Target, phage tail assembly chaperone G from Clostridium: MKLKIGDKTYEQLKFKGRVMRNLLVIQQDFELKQQDNEFGAEDLDVMCEFIANAFGGQFTSDDVLDELEYAEIIEAFRNISSELSKKANAQMKKFEKK

Starting binder, an 88-residue minibinder: SPERRLLNQIVRKRQRARRELADVQRRLAAAPPGDGDRIDRLRRRIYALLAELARLMIDFNNVFFVVVFPGIGDPAAAEAVERRMQQQ

Computed backbone of the complex, before any changes:
């Protein structure tokens, strides 16, 4: 996956298991918050930190927050979430055949 | 909205699957070591529930952003989730 931050493009080919663990925690939190419509600035900070950690610290969460527009941050988070979710599902399909 | 109702349905399915997974895991931990048939059945159910949760993780991701962040999510992906769930 590639992400442009400012003038530089970063690439992350593999996401570590901690990124998946962090995503599961964040999804459960967002699941609860969406019920009461409690999204705010803190959730944007969580997404920026998740993105920076997913890319192995090649950039900081402040780099994400300062260089990307709101919509770009949400889109980057969604794209990483999608890739991880697809990998998790593909792994589980292999186990179902056993 | 239709997307909100779909999101609520996904959330209910995730919660139900999580509760059943916890229950099956408790039953596996309590199973007599010599009861191989029970252990095998409980393990197969655990795998099925984990597979369902992995699919629901995709479904949540495809619908959540359409509902919570209008204009950013992928409406076609959310519609595909709706079609799949109507076939169940």
């Amino acid at each position: 996956m590639k992400l442009k931050i400012g003038d530089k493009t970063y690439e992350q080919l593999k996401f570590k298991g901690r990124v998946m663990r962090n995503l599961l925690v964040i999804q459960q939190d967002f699941e609860l918050k969406q019920q009461d419509n409690e999204f705010g600035a803190e959730d944007l900070d969580v997404m920026c930190e998740f993105i920076a950690n997913a890319f192995g610290g090649q950039f900081t969460s402040d780099d994400v927050l300062d260089e990307l527009e709101y919509a770009e941050i949400i889109e980057a988070f969604r794209n990483i979430s999608s890739e991880l979710s697809k990998k998790a599902n593909a792994q589980m399909k292999k186990f179902e055949k056993k | 909205s239709p997307e909100r109702r779909l999101l609520n349905q996904i959330v209910r399915k995730r919660q139900r699957a999580r509760r059943e997974l916890a229950d099956v895991q408790r039953r596996l931990a309590a199973a007599p070591p010599g009861d191989g048939d029970r252990i095998d059945r409980l393990r197969r159910r655990i795998y099925a529930l984990l597979a369902e949760l992995a699919r629901l993780m995709i479904d949540f991701n495809n619908v959540f952003f359409v509902v919570v962040f209008p204009g950013i999510g992928d409406p076609a992906a959310a519609e595909a989730v709706e079609r799949r769930m109507q076939q169940q």

The site was a mostly helical surface of the target. Binder helix 1 lay along one edge, where R4 hydrogen-bonded to target Q34, R14 hydrogen-bonded to target Q27, and R18 formed a salt bridge with target E31. Binder helix 2 ran from Y47, beside target F95, through M57, against target M20, L23 and L24, to F60, F64 and F65. These phenylalanines, with V68 and the loop residues F69 and I72, covered a largely hydrophobic patch that included target F30, F39, M47, Y70, I74 and F77.

All structures and changes in binding were computed, and none was measured. Each trial mutated the best binder so far, called the parent sequence, and was compared with it.

Trial 1 was R4H/F64K/V68I, after which the binder was predicted to hold the target far more loosely than the parent sequence did. No reliable bound arrangement emerged. In the parent, R4 had hydrogen-bonded to target Q34, F64 had rested against target F30, Q34 and F39, and V68 had touched target F39. A charged lysine among aromatic rings was a plausible culprit, as was the shorter reach of histidine, but the effects could not be separated. The mutations were dropped.

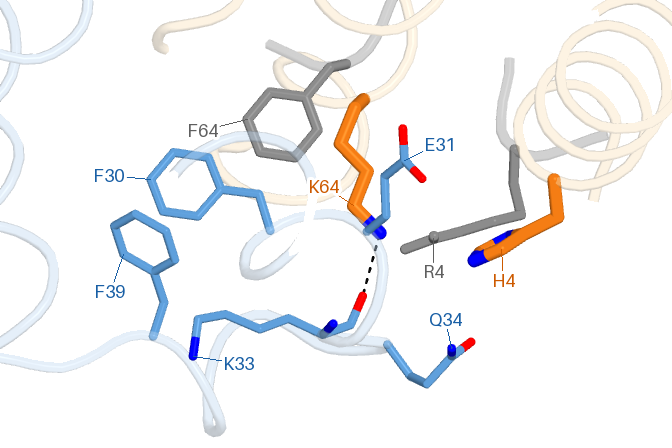
F64K and R4H near target F30, E31, K33, Q34 and F39, with old side chains in gray, new ones in orange and target residues in blue. Each close-up shows one of several predicted models, with close polar atoms joined by dashes; some don't hold up in repeat predictions, and the text doesn't count them.

Trial 2 was R14I, and its predicted interface was better than that of the parent sequence. This helix 1 position gave up its hydrogen bond to target Q27 and leaned against target E31 instead. Binder N8 gained a hydrogen bond to target Q34, and binder R18 and A48 reached target Q28 and E96, while helix 2 lost contacts with target S81, S85 and N89. A compact hydrophobic side chain against the carbon stem of the glutamate may have seated the helix better than a flexible arginine. R14I was carried forward.

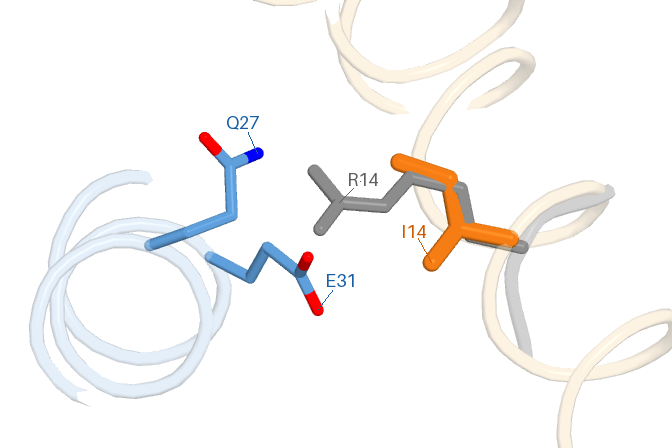
R14I with target Q27 and E31.

In trial 3, R4L/V11H/A54E appeared to hurt predicted binding badly, and the complex could not be modelled with confidence. Leucine could not replace the hydrogen bonds from R4 to target Q34. V11 had sat against target E31, and A54 of helix 2 against target A88 and N89, so larger polar residues may have crowded either spot. No single mutation could be blamed, and none was kept.

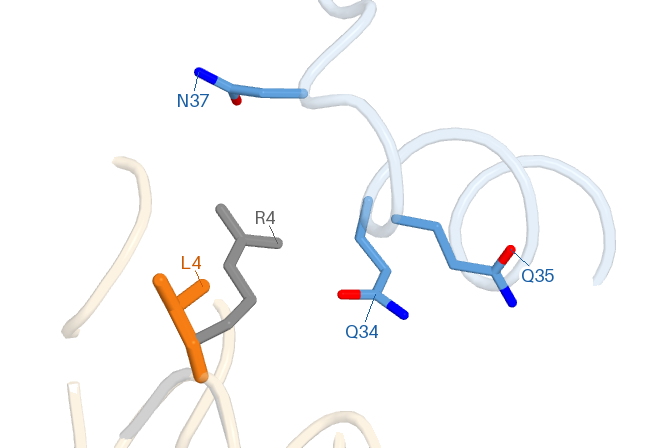
R4L with target Q34, Q35 and N37, the variant laid onto the earlier design's pose.

After F64M in trial 4, the binder was predicted to hold on about as tightly as the parent sequence. Methionine met the same target residues as phenylalanine had, F30, Q34 and F39. Elsewhere, gains such as a hydrogen bond from binder N62 to target R78 came with losses such as the one from binder N8 to target Q34. This helix 2 position seemed to accept a long hydrophobic side chain without a ring. The parent kept F64.

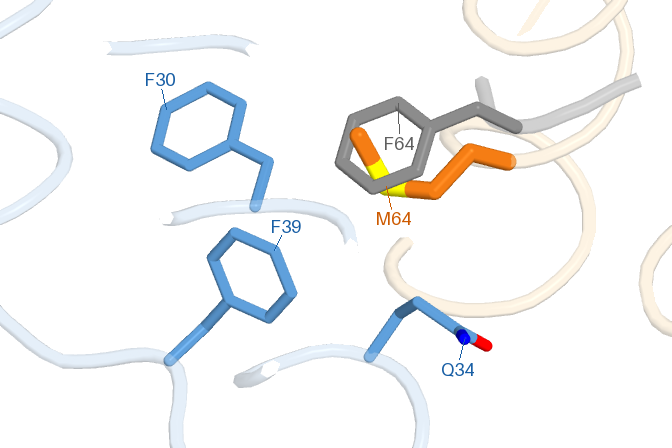
F64M with target F30, Q34 and F39.

Trial 5, F69W, gave a predicted interface roughly equal to that of the parent sequence. In the loop after helix 2, tryptophan retained the contacts with target M47, Y70 and I74, extended to target F39 and hydrogen-bonded to target Y70. There was room for the larger ring, but the extra contacts brought no clear advantage, and F69 stayed.

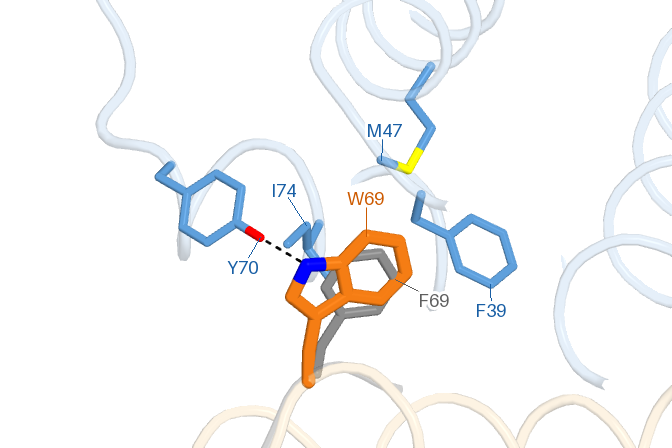
F69W with target F39, M47, Y70 and I74.

In trial 6, F65Y seemed to do little to predicted binding. Tyrosine stayed against target I74 and R78 but no longer touched target F77, and binder I72 lost target Y70. The added hydroxyl was tolerated without finding a hydrogen-bond partner on the target, which suggested that the ring did the useful work. The parent was unchanged.

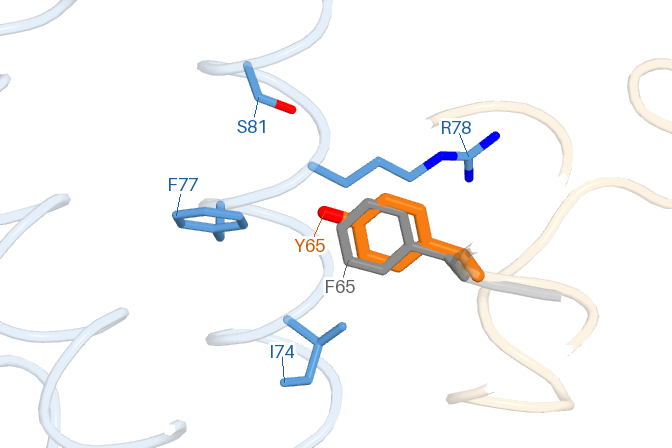
F65Y with target I74, F77, R78 and S81.

After F60T/F64V/I72Y in trial 7, the modelled hold on the target was far looser than that of the parent sequence. F60 had covered target Q27, F30 and E31, F64 had covered target F30, Q34 and F39, and I72 had met target Y70, A71 and I74. None of the replacements stayed in contact, although binder N61 picked up target R78. Threonine and valine were probably too short to fill in for two rings, and both tend to suit helices poorly, but the tyrosine may have contributed too. The set was discarded.

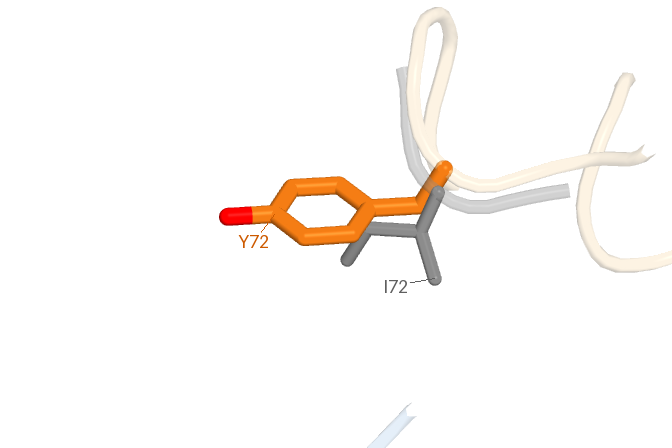
I72Y, with the old binder laid onto the new pose and no target residue near enough to draw.

Trial 8, R55Q/V68F/E82L, had a better predicted interface than the parent sequence. R55 on helix 2 had been close to the like charge of target K93, whereas neutral glutamine only grazed target N89. At the end of that helix, V68 had touched only target F39, while phenylalanine also reached target Q34 and N37. Position 82, on helix 3, had no lasting contact before or after. Binder R4 traded one hydrogen bond to target Q34 for one to target N37, and binder I72 lost target Y70. Relief of charge repulsion and fuller packing were both reasonable explanations, though neither was isolated. All three mutations were carried forward.

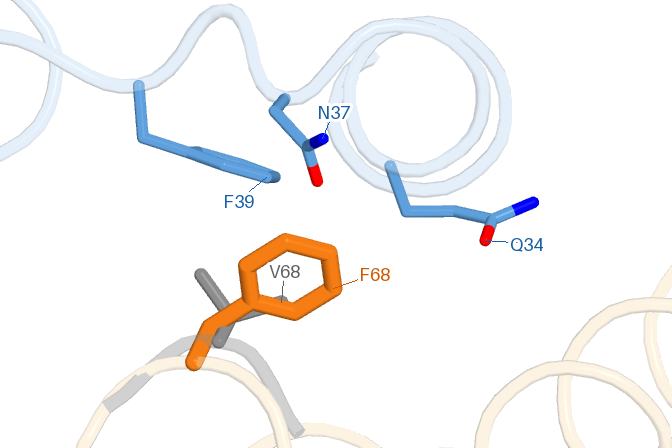
V68F with target Q34, N37 and F39.

In trial 9, L50M appeared to make no real difference to predicted binding. Either side chain lay against target M92 from helix 2, and no other contact changed. Two hydrophobic residues of similar size apparently served equally well, so L50 remained.

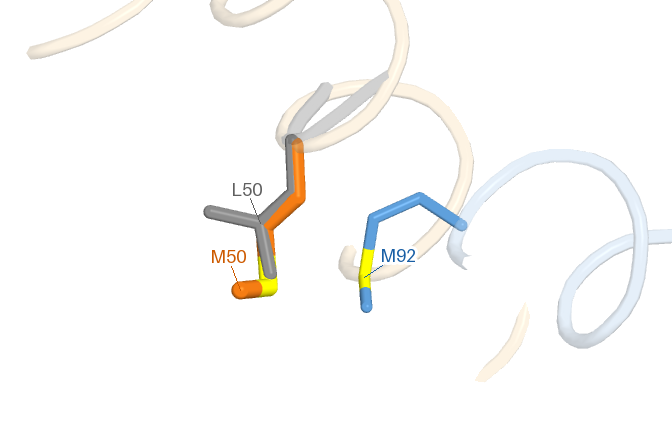
L50M with target M92.

After Q25R in trial 10, the binder was expected to hold on far more loosely than the parent sequence. Neither residue at this helix 1 position made a persistent contact with the target, and the only difference was a new hydrogen bond from binder R44 to the backbone of target K98. The contacts did not explain the loss. Q25 was retained.

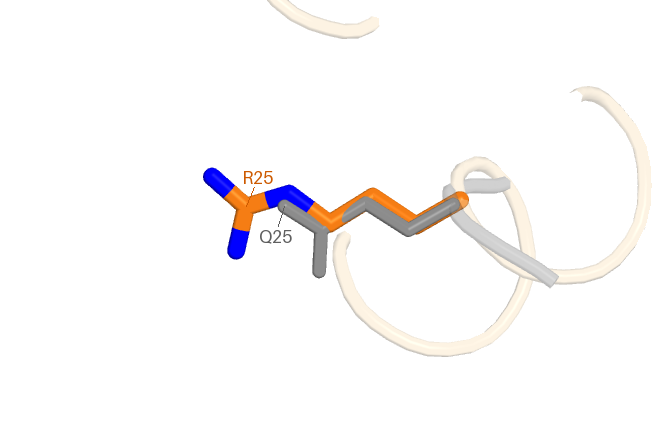
Q25R, with no target residue near enough to draw.

Trial 11, F68M, gave a worse predicted interface than the parent sequence. Methionine still reached target Q34, N37 and F39, while binder R4 regained a hydrogen bond to target Q34 and binder I72 lost target E75. With the same neighbours in both cases, the likely difference was fit: a broad, rigid ring may have covered this loop region of the target better than a flexible chain. F68 stayed.

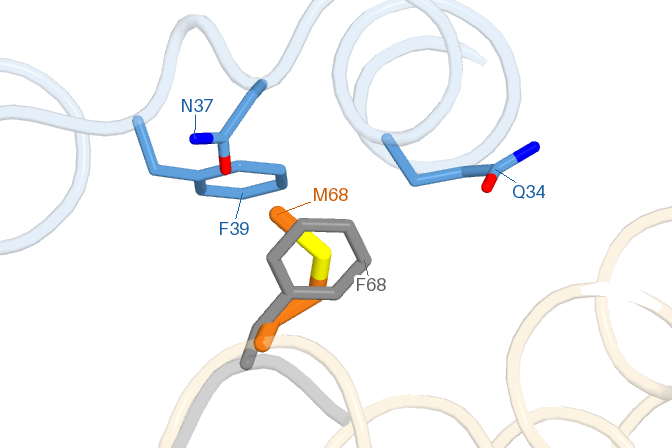
F68M with target Q34, N37 and F39.

In trial 12, Y47N/F60L/F65Y seemed to do great harm to predicted binding. Y47 had spanned target M92, F95 and E96, but asparagine only brushed target F95. Leucine at 60 kept target Q27 and lost target F30 and E31, while Y65 retained all the contacts of F65. Smaller shifts followed, including loss of the backbone hydrogen bond from binder A51 to target N89. Since F65Y alone had been neutral in an earlier parent, the lost rings at 47 and 60 were the likelier causes, in unknown shares. None of these was kept.

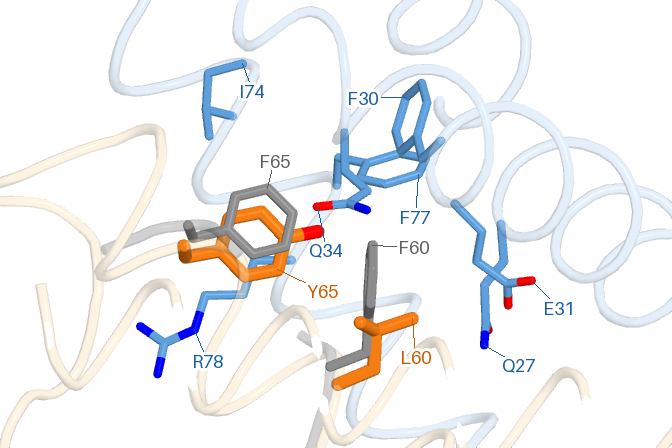
F65Y and F60L with target Q27, F30, E31, Q34, I74, F77 and R78.

After I58S in trial 13, the computed hold on the target was far looser than that of the parent sequence. Isoleucine, in the middle of helix 2, had lain against target S85 and K86. Serine scarcely reached target S85, and binder F69 lost target M47. Although the neighbours were polar, this spot appeared to need nonpolar bulk, perhaps to cover the carbon chain of the lysine. I58 was retained.

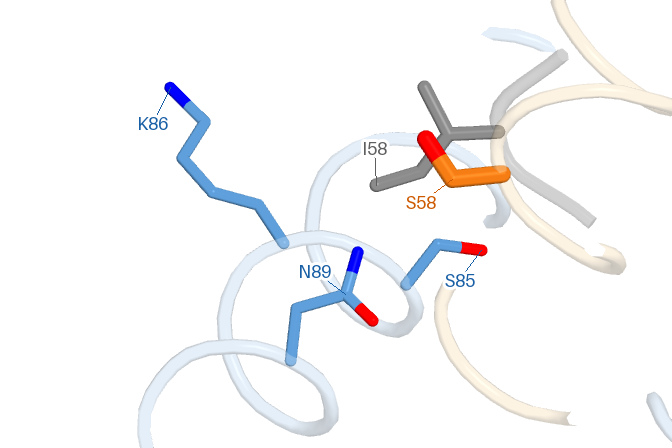
I58S with target S85, K86 and N89.

Trial 14, A51D/I58L/F65D, had a far worse predicted interface than the parent sequence, with no dependable docked structure. A51 had fitted against target M92 and K93, with a backbone hydrogen bond to target N89, and F65 had lain against target I74, F77 and R78. Burying aspartate at either place was probably costly, despite the nearby positive charges. The effect of exchanging isoleucine for leucine beside target S85 and K86 could not be read separately. The set was dropped.

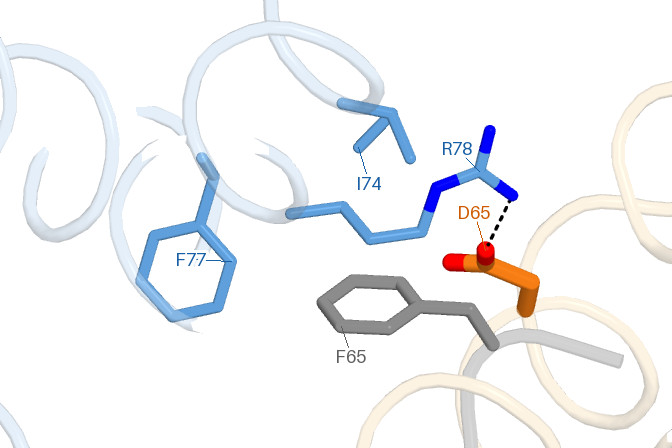
F65D with target I74, F77 and R78.

In trial 15, L6V appeared to help predicted binding. Neither leucine nor valine at this helix 1 position stayed in touch with the target, and no contacts changed elsewhere, so the interface offered no explanation. L6V was carried forward.

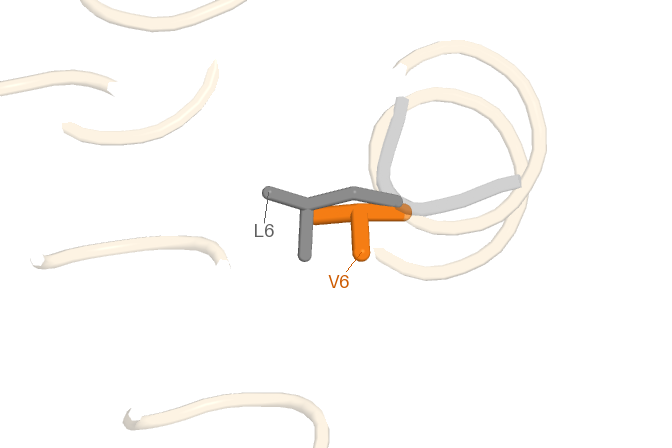
L6V, with no target residue near enough to draw.

After R4N/A48H/I58Q in trial 16, the binder was predicted to hold on more loosely than the parent sequence. Asparagine lost the hydrogen bonds from R4 to target N37 and the backbone of target Q34. H48 added a hydrogen bond to target E96, and Q58 kept target S85 and K86 while bonding to the S85 backbone. These new bonds may not have repaid the loss of arginine's reach or the cost of burying polar groups, though the shares were unknown. The mutations were not kept.

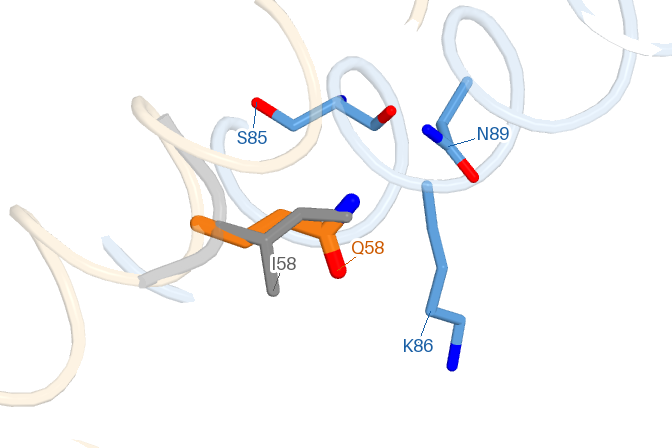
I58Q with target S85, K86 and N89.

The best design was that of trial 15, carrying L6V/R14I/R55Q/V68F/E82L. It was predicted to bind far better than the starting binder, with a confidently modelled interface.

Final sequence: SPERRVLNQIVRKIQRARRELADVQRRLAAAPPGDGDRIDRLRRRIYALLAELAQLMIDFNNVFFVVFFPGIGDPAAAEAVLRRMQQQ

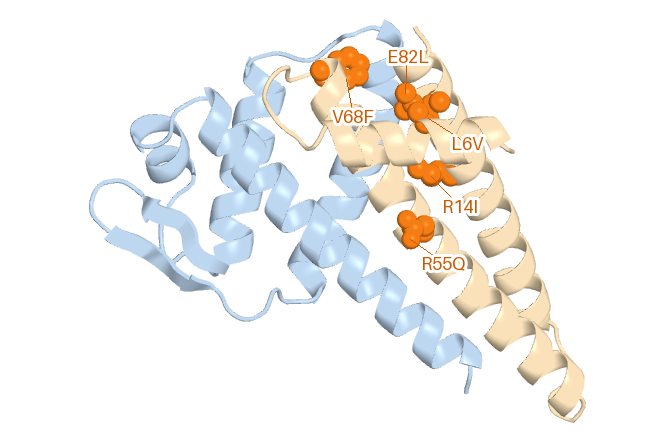
The final complex, with the target in pale blue, the binder in pale orange and side chains that differ from the start as orange spheres.

Overall, the predictions favored large hydrophobic side chains along binder helix 2 and the following loop, set against target F30, F39, Y70, I74 and F77. Phenylalanine was preferred to methionine at 68, whereas methionine was tolerated at 64, tyrosine at 65 and tryptophan at 69. Further along the site, they favored isoleucine over serine at 58, against target S85 and K86, and accepted leucine or methionine at 50, against target M92. On helix 1, isoleucine beat arginine at 14, beside target E31. Binder R18, M57 and I72 held their contacts in the best design but were never tested alone.

Evidence from combined mutations was less certain. It pointed to rings at binder 47 and 60, alanines at 51 and 54, a neutral residue at 55 near target K93, and an arginine at 4 long enough to reach target Q34 and N37. The predictions argued against shrinking the main packing residues, placing charges in the hydrophobic patch, or assuming that an extra hydrogen bond meant a gain. Binder positions 6 and 25 showed that residues outside the contact surface could also shift predicted binding in either direction.